# Side-chain swaps in a minibinder for a UDP-glycosyltransferase

The target was a UDP-glycosyltransferase 87A2-like protein from fabids, possibly one domain of it.

Target sequence: MNVTRLGNGVCHVVAMPYPGRGHVNPMINFCKILVSKTPNDILITFVVTEEWLGYIGADPKPDAIRFATIPNVVPSERQRAADFPSFYEAVMMKMEAPFERLLDLLEPPPTVIIGCVELRWPIALANRRTIPVKAFWTMSASFCSMLHHL

Starting binder sequence: SNKMLKMFVIILDAIKDDEDITVEDKISLFSIAGGTTDKKERKEFIKKRLRLINKVIKRAKKIKDKKKRKETLKAARELRKEIIEEYKNN

Backbone model:
């Protein structure tokens, strides 16, 4: 048996969505598709707040996708509608430090980070650490392209 | 939305068996050039996306099922059009 193939060939993707319904669901569904089309070569750590893990629930997911949590440092989804500026500020100011601590603990080390284009801090953090980073825009990048055609 | 995800499935399926296309490449194909402020790096990233989608189109032309071939070519050509536009705007 070739044991080294299992450990050395895996691409560890860390996905960090903007914490909102319009971003979490498209990104996790993209991750599911990616895993289904790249068997045995991928591990995905999908990073959400503790609250968002509860919203995602027990829906089936591939073994290659695992959730990791960061503390609830942003207001709840219910509070978001009542005070969006405070929610947005917390997303931009309070999530980076816990995310960076999580990255330092991950095994194997991250190969690539997927961040939402709306979040600048995961992209800036990945660049500082010389980790490849990809900007994901599920609400409109490819969709705007298709609408432009129409 | 579900339409965008269906396009991801169609396109990724066309390249699923290509050993030269890495997981990172597959992610890059559906990403935008937001990972750097350097203009040269942005253009090189977009050129890589263009090479990848052109490979998808080549493979799609060889799909035996006519309906699947038509759907795959439509999806891939639409994405290529947007990649070309991104290149021109960066």
């Amino acid at each position: 048996m070739n044991v080294t193939r299992l450990g050395n060939g895996v691409c560890h993707v860390v996905a960090m969505p903007y914490p909102g319904r319009g971003h979490v669901n498209p990104m996790i569904n993209f991750c599911k598709i990616l895993v289904s089309k790249t068997p045995n070569d991928i591990l995905i750590t999908f990073v959400v707040t503790e609250e968002w893990l509860g919203y995602i629930g027990a829906d089936p997911k591939p073994d290659a996708i695992r959730f990791a949590t960061i503390p609830n440092v942003v207001p709840s989804e219910r509070q978001r509608a009542a005070d969006f500026p405070s929610f947005y500020e917390a997303v931009m100011m309070k999530m980076e430090a816990p995310f960076e601590r999580l990255l330092d603990l991950l095994e194997p080390p991250p190969t690539v980070i997927i961040g939402c284009v709306e979040l600048r801090w995961p992209i800036a953090l990945a660049n500082r650490r010389t980790i490849p980073v990809k900007a994901f825009w599920t609400m409109s990048a490819s969709f705007c392209s298709m609408l432009h055609h129409l | 939305s579900n339409k965008m995800l269906k396009m991801f499935v169609i396109i990724l399926d066309a390249i699923k068996d290509d050993e030269d296309i890495t997981v990172e490449d597959k992610i890059s194909l559906f990403s935008i050039a937001g990972g750097t402020t350097d203009k040269k790096e942005r253009k090189e990233f977009i050129k890589k996306r263009l090479r990848l989608i052109n490979k998808v189109i080549k493979r799609a032309k060889k799909i035996k099922d006519k309906k699947k071939r038509k759907e795959t070519l439509k999806a891939a050509r639409e994405l290529r059009k947007e990649i070309i536009e991104e290149y021109k705007n960066n």

All structures and binding outcomes described here came from computation, not measurement.

## 1. F30H and E78T

The first variant combined F30H in binder helix 2 with E78T in helix 4. Binder F30 had rested against the target's own F30, while E78 had no steady partner on the target. Predicted affinity fell, and the starting design remained the parent sequence. H30 still met target F30 and also reached F136, but binder F8 lost its contact with F136. A polar imidazole may suit this aromatic patch less well than a phenyl ring, although E78T could have contributed.

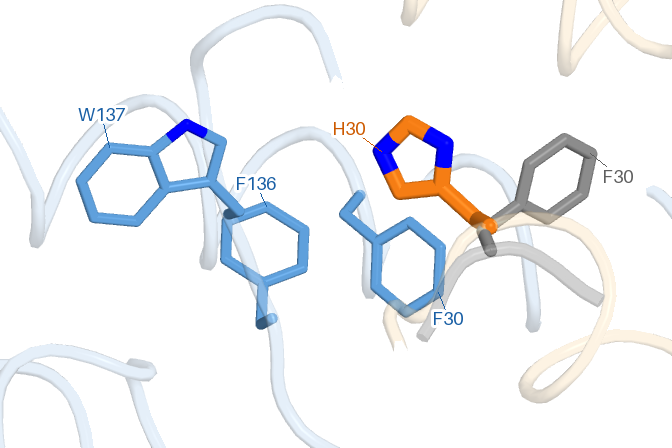
F30H beside target F30, F136 and W137, with the old side chain in gray, the new one in orange and target residues in blue. Dashes in these pictures mark polar contacts in a single prediction; a bond that most other predictions lack is treated as absent in the text.

## 2. F30M

F30M alone replaced the helix 2 ring that lay against target F30. The fall in predicted affinity was large, and the variant could not be placed reliably on the target. Methionine is hydrophobic but flexible, so the position probably depended on the flat, rigid shape of phenylalanine as well as its nonpolar character.

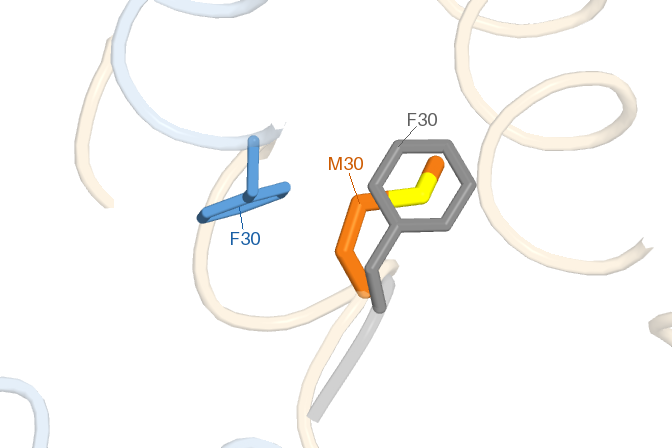
The binder swap F30M next to target F30.

## 3. G34S and G35W

G34S and G35W altered the loop after helix 2. Both glycines had grazed target I123 and A135, and G35 also lay near target N127 and V133. Predicted affinity rose, and this variant became the parent sequence. S34 made no steady contact, whereas W35 settled against target R120. Elsewhere, binder D13 and K16 gained packing against target K37, while binder V23 and K26 left target T38. The broad indole may have added useful surface, and replacing glycines may have stiffened the loop, but the two swaps were not separated.

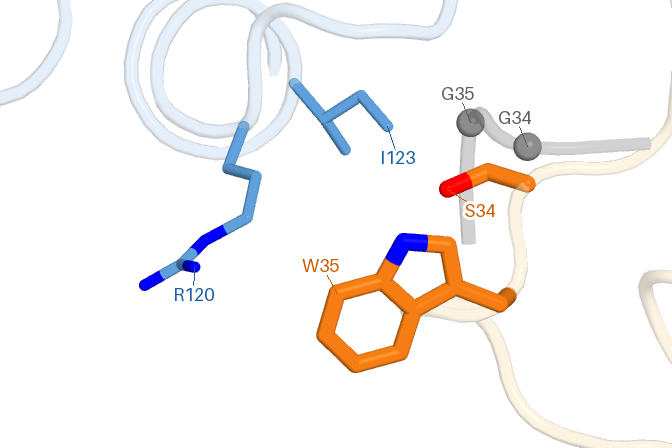
G35W and G34S near target R120 and I123, with the old binder laid onto the new pose.

## 4. L12M and F45Y

L12M changed a helix 1 residue that leaned on target K37, and F45Y a helix 3 residue that only brushed target K134. Predicted affinity fell sharply. No dependable bound structure emerged, so contacts could not explain the loss. Either swap might have disturbed the interface or the packing of the binder's own helices.

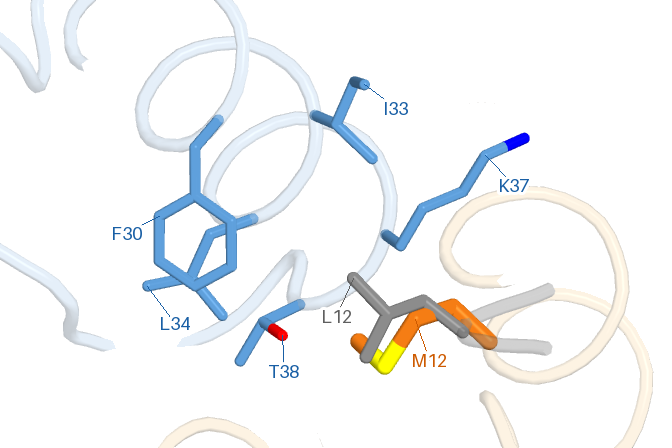
L12M among target F30, I33, L34, K37 and T38.

## 5. L5M and T37D

This variant carried L5M in helix 1 and T37D in the loop after helix 2. L5 had contacted target N29 and I33, and T37 had no lasting contact. Predicted affinity rose, and both swaps were carried forward. M5 kept the leucine's partners and extended to target P26, while D37 stayed clear of the target. The added contact did not establish the cause, since aspartate could have acted indirectly through loop conformation or charge.

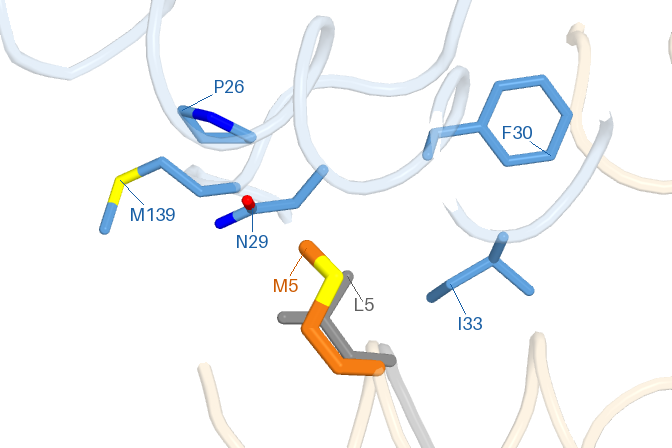
L5M with target P26, N29, F30, I33 and M139.

## 6. S31G and E82A

S31G was paired with E82A. The loop residue S31 had lightly touched the target stretch from K134 to W137, and E82 in helix 4 had lain against target W137. A steep fall in predicted affinity followed. G31 retained only faint contact with target A135 and W137, and A82 lost the tryptophan, although binder W35 gained target G115, V117 and P122. A looser loop, the loss of packing at W137, or both may have outweighed those gains.

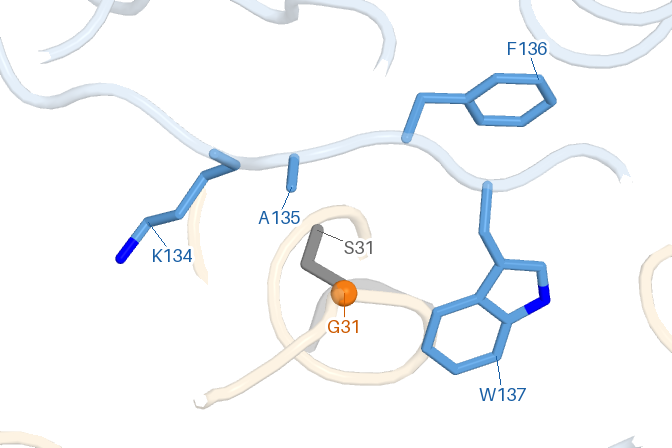
S31G alongside target K134, A135, F136 and W137.

## 7. S31K and S34V

Two loop serines were exchanged through S31K and S34V. S31 had skirted target K134 to W137, and S34 had made glancing contact with target V117, I123 and A135. Predicted affinity fell far below that of the parent sequence, and the binding geometry was uncertain. A long, positive side chain near target K134 could have caused crowding or repulsion, and a branched valine could have restricted the loop, but neither explanation was tested alone.

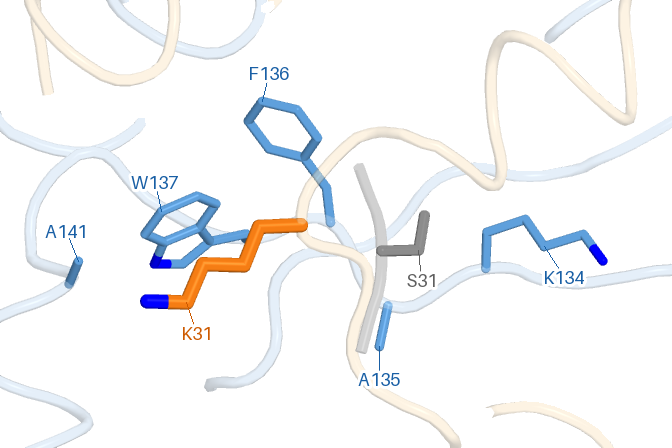
S31K near target K134 to W137 and A141, with the variant laid onto the earlier design's pose.

## 8. I32S

The single swap I32S changed a loop residue whose side chain met target V117 and whose backbone was hydrogen bonded to that of target A135. Predicted affinity rose, making this the new parent sequence. S32 gave up V117 but preserved the backbone bond. Binder W35 left target I123 and gained a backbone hydrogen bond to target N127. Binder E24 lost its packing and salt bridge with target K134 and gained contact with target V112. The small, polar serine probably let the loop sit more comfortably along the target strand, a benefit apparently worth more than the hydrophobic contact it cost.

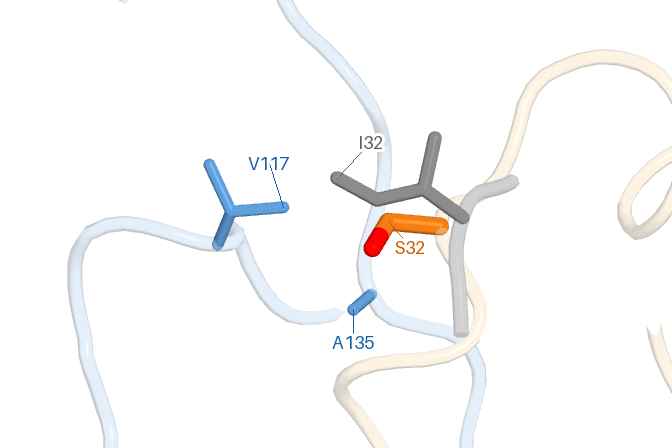
I32S beside target V117 and A135.

## 9. E24R and F30L

E24R and F30L both lay in helix 2. E24 had contacted target V112 and P132, while binder F30 touched target F30 and shared a backbone hydrogen bond with target W137. Predicted affinity fell heavily, with no trustworthy arrangement of the complex. Arginine near target K134 may have been repelled, and leucine may have been a poor substitute for the phenyl ring. The second reading agreed with F30M, though it could not be isolated here.

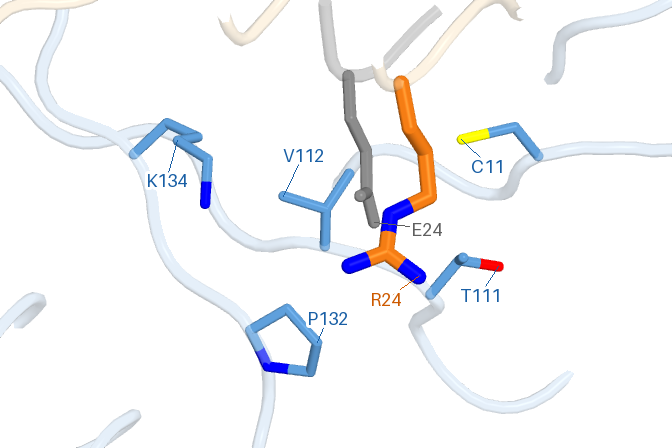
E24R with target C11, T111, V112, P132 and K134.

## 10. V23A

V23A shortened a helix 2 side chain nestled against target C11 and I42. The result was a fall in predicted affinity. A23 reached C11 but no longer I42, suggesting that it left a hydrophobic recess underfilled. Binder E24 moved from target V112 back to its salt bridge with target K134, which evidently did not compensate.

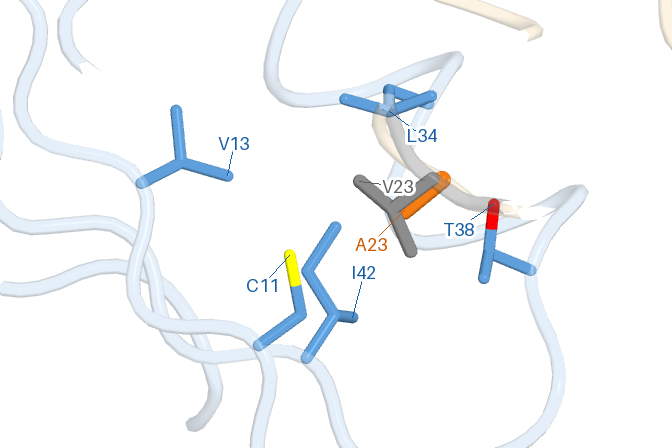
V23A among target C11, V13, L34, T38 and I42.

## 11. K16D and V23F

K16D reversed the charge of a loop residue resting on target K37, and V23F enlarged the side chain facing target C11 and I42. Predicted affinity fell by a wide margin. D16 scarcely reached K37, and binder D13 also lost its packing there. F23 kept the valine's partners and added target V13, L34 and T38, while binder L12 lost L34. The ring may have been too bulky despite its wider reach, but the weakened contact around K37 was also a plausible cause.

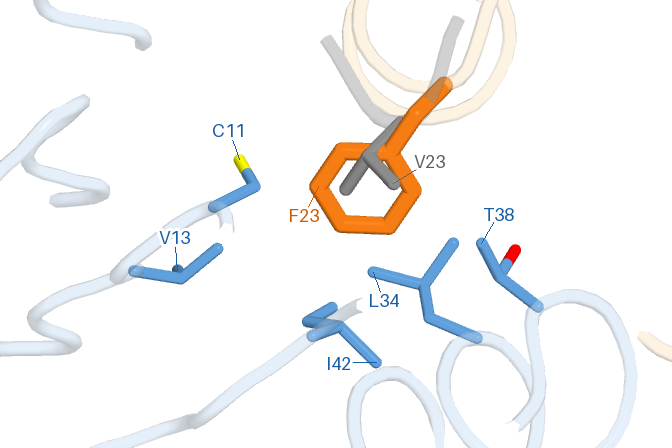
V23F among target C11, V13, L34, T38 and I42.

## 12. S32L and S34W

S32L and S34W replaced loop serines that had engaged the target through backbone hydrogen bonds, to A135 and R120 respectively. Predicted affinity fell. Both bonds survived, both new side chains met target V117, and L32 also reached target W137. Binder E24 returned from target V112 to K134, and binder L12 lost target L34. This partly recreated the arrangement seen with I32, consistent with a preference for a small residue at position 32, although W34 may have shared responsibility.

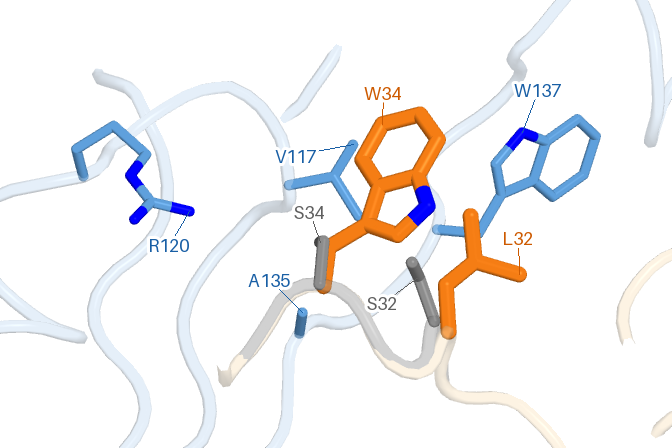
S34W and S32L with target V117, R120, A135 and W137.

## 13. D13F and A75S

D13F in helix 1 was combined with A75S in helix 4. D13 had lain against target K37 and formed a salt bridge with it, whereas A75 had no steady target contact. There was a large fall in predicted affinity. F13 only grazed K37, binder K16 lost its contact with that lysine, and binder K26 lost its hydrogen bond to the K37 backbone. Removing the carboxylate probably loosened this whole group, though an effect of A75S on the fold could not be excluded.

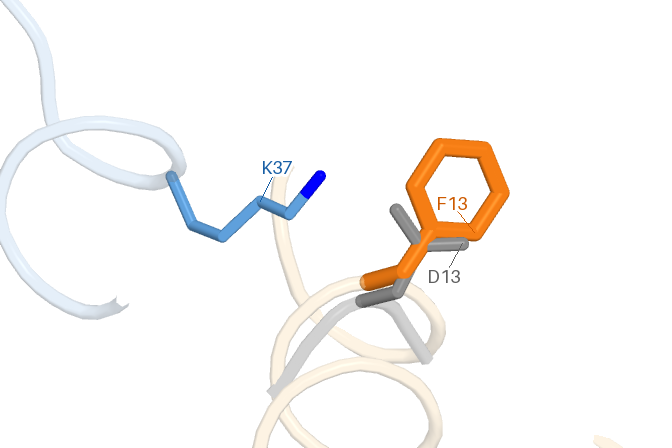
D13F next to target K37.

## 14. M5Y and D13F

Here D13F, at the salt bridge to target K37, accompanied M5Y, at the helix 1 contact with target N29 and I33. Predicted affinity again fell steeply. Y5 kept only I33, F13 hardly touched K37, and binder K16 once more lost that lysine. Binder L12 also shifted from target L34 to I33, and binder W35 lost its bond to target N127. Two large losses sharing D13F pointed to the salt bridge, without isolating it.

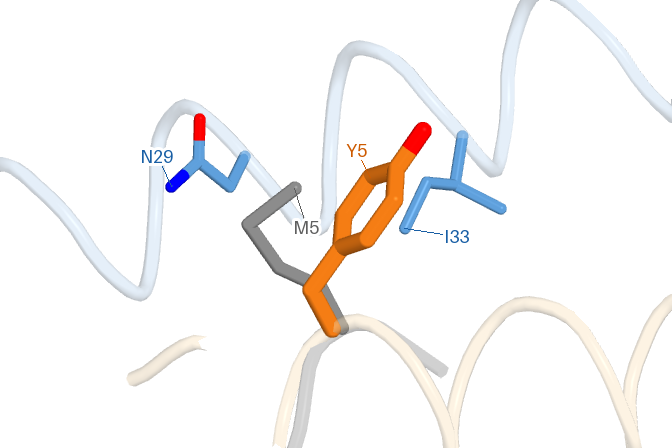
M5Y beside target N29 and I33.

## 15. F8S

F8S removed a helix 1 ring that touched target F30, I33 and F136. Predicted affinity was essentially unchanged. S8 retained only target F30, which binder M5 now also contacted, and binder F30 lost its backbone bond to target W137. M5 may have partly compensated, but the contacts did not readily explain this tolerance. The parent sequence kept F8.

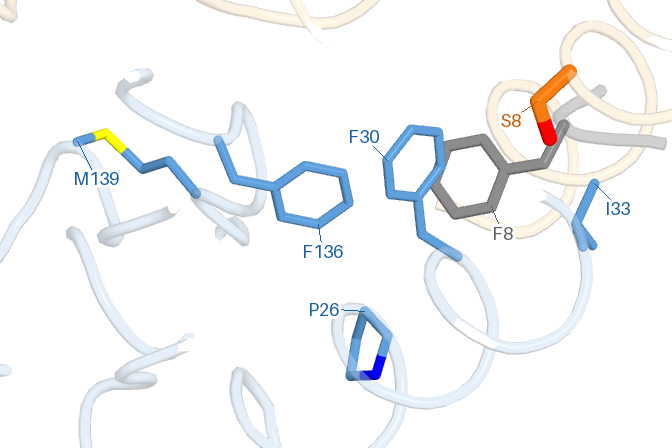
F8S with target P26, F30, I33, F136 and M139.

## 16. M5L

M5L restored the original helix 1 leucine where methionine met target N29 and I33. Predicted affinity held about steady, and M5 was retained. L5 had the same partners, so the two side chains appeared interchangeable. This hinted that T37D had mattered in variant 5, although the intervening I32S swap made the comparison indirect.

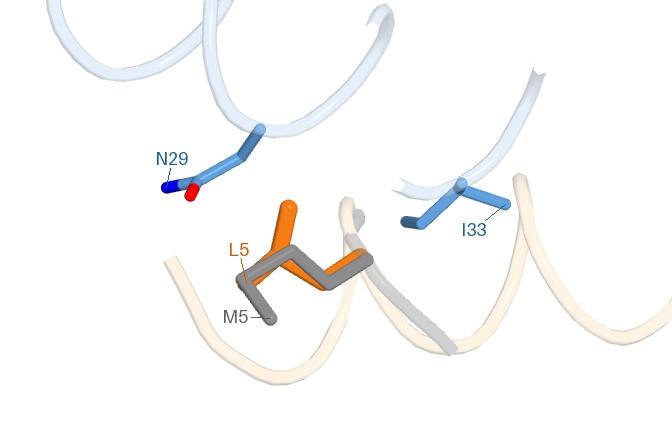
M5L beside target N29 and I33.

## 17. I27F and E82R

I27F was introduced together with E82R. I27 in helix 2 had been surrounded by target V13, F30, L34, I114 and K134, and E82 in helix 4 had rested on target W137. Predicted affinity fell greatly, and no credible bound structure was obtained. A phenyl ring may not have fitted the enclosed isoleucine site, but the charge reversal at position 82 could also have been damaging.

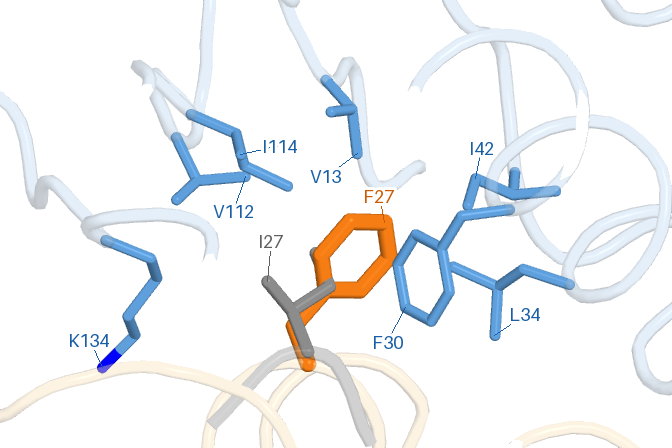
I27F among target V13, F30, L34, I42, V112, I114 and K134.

## 18. S31G

S31G was now made alone, at the loop serine that lightly contacted target K134 to W137. Predicted affinity fell. G31 brushed only target F136 and W137, and the binder shifted. Its M4 and F8 reached target F143, while its F8, L12 and I27 lost target F136, L34 and K134 respectively. S31 therefore seemed to matter less for its own contacts than for holding the loop in a shape that positioned the helices.

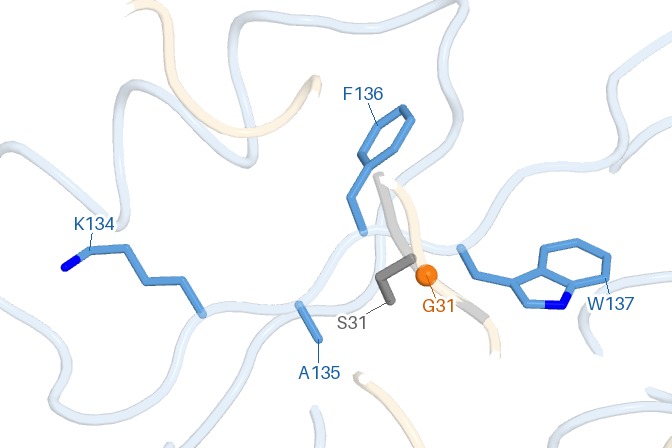
The lone S31G swap alongside target K134, A135, F136 and W137.

## The resulting design and the target's preferences

The best design was variant 8, which carried L5M, I32S, G34S, G35W and T37D. Its predicted affinity had risen far above that of the starting design, and its interface was modelled with confidence.

Final binder sequence: SNKMMKMFVIILDAIKDDEDITVEDKISLFSSASWTDDKKERKEFIKKRLRLINKVIKRAKKIKDKKKRKETLKAARELRKEIIEEYKNN

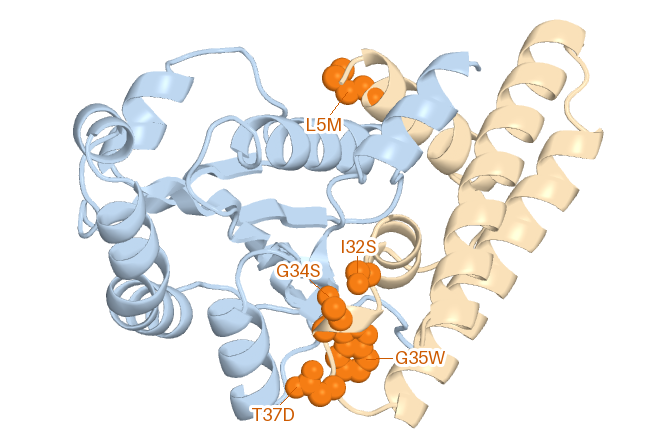
The whole final complex, with the target in pale blue, the binder in pale orange and side chains that differ from the start as orange spheres.

The predictions favored closely fitted hydrophobic side chains on binder helix 2: valine at position 23 against target C11 and I42, isoleucine at 27 among target V13, L34 and I114, and phenylalanine at 30 against target F30. Single swaps argued against alanine at 23 and methionine at 30. Aromatic residues at 23 or 27 and arginine at 24 also accompanied large losses, though only in paired swaps.

Along helix 1 and the following loop, the favored designs surrounded target K37 with binder L12, an acidic D13 and K16. Position 5 accepted either leucine or methionine, and position 8 tolerated serine despite the broad contacts of its original ring. In helix 4, E82 against target W137 appeared worth keeping, although it was never changed alone.

In the loop after helix 2, the predictions favored backbone hydrogen bonds to target A135, R120 and N127, in a sequence with serines at binder positions 31, 32 and 34, tryptophan at 35 and possibly aspartate at 37. The clearest preferences in this loop were for serine over glycine at 31, and for serine over a bulky hydrophobic residue at 32.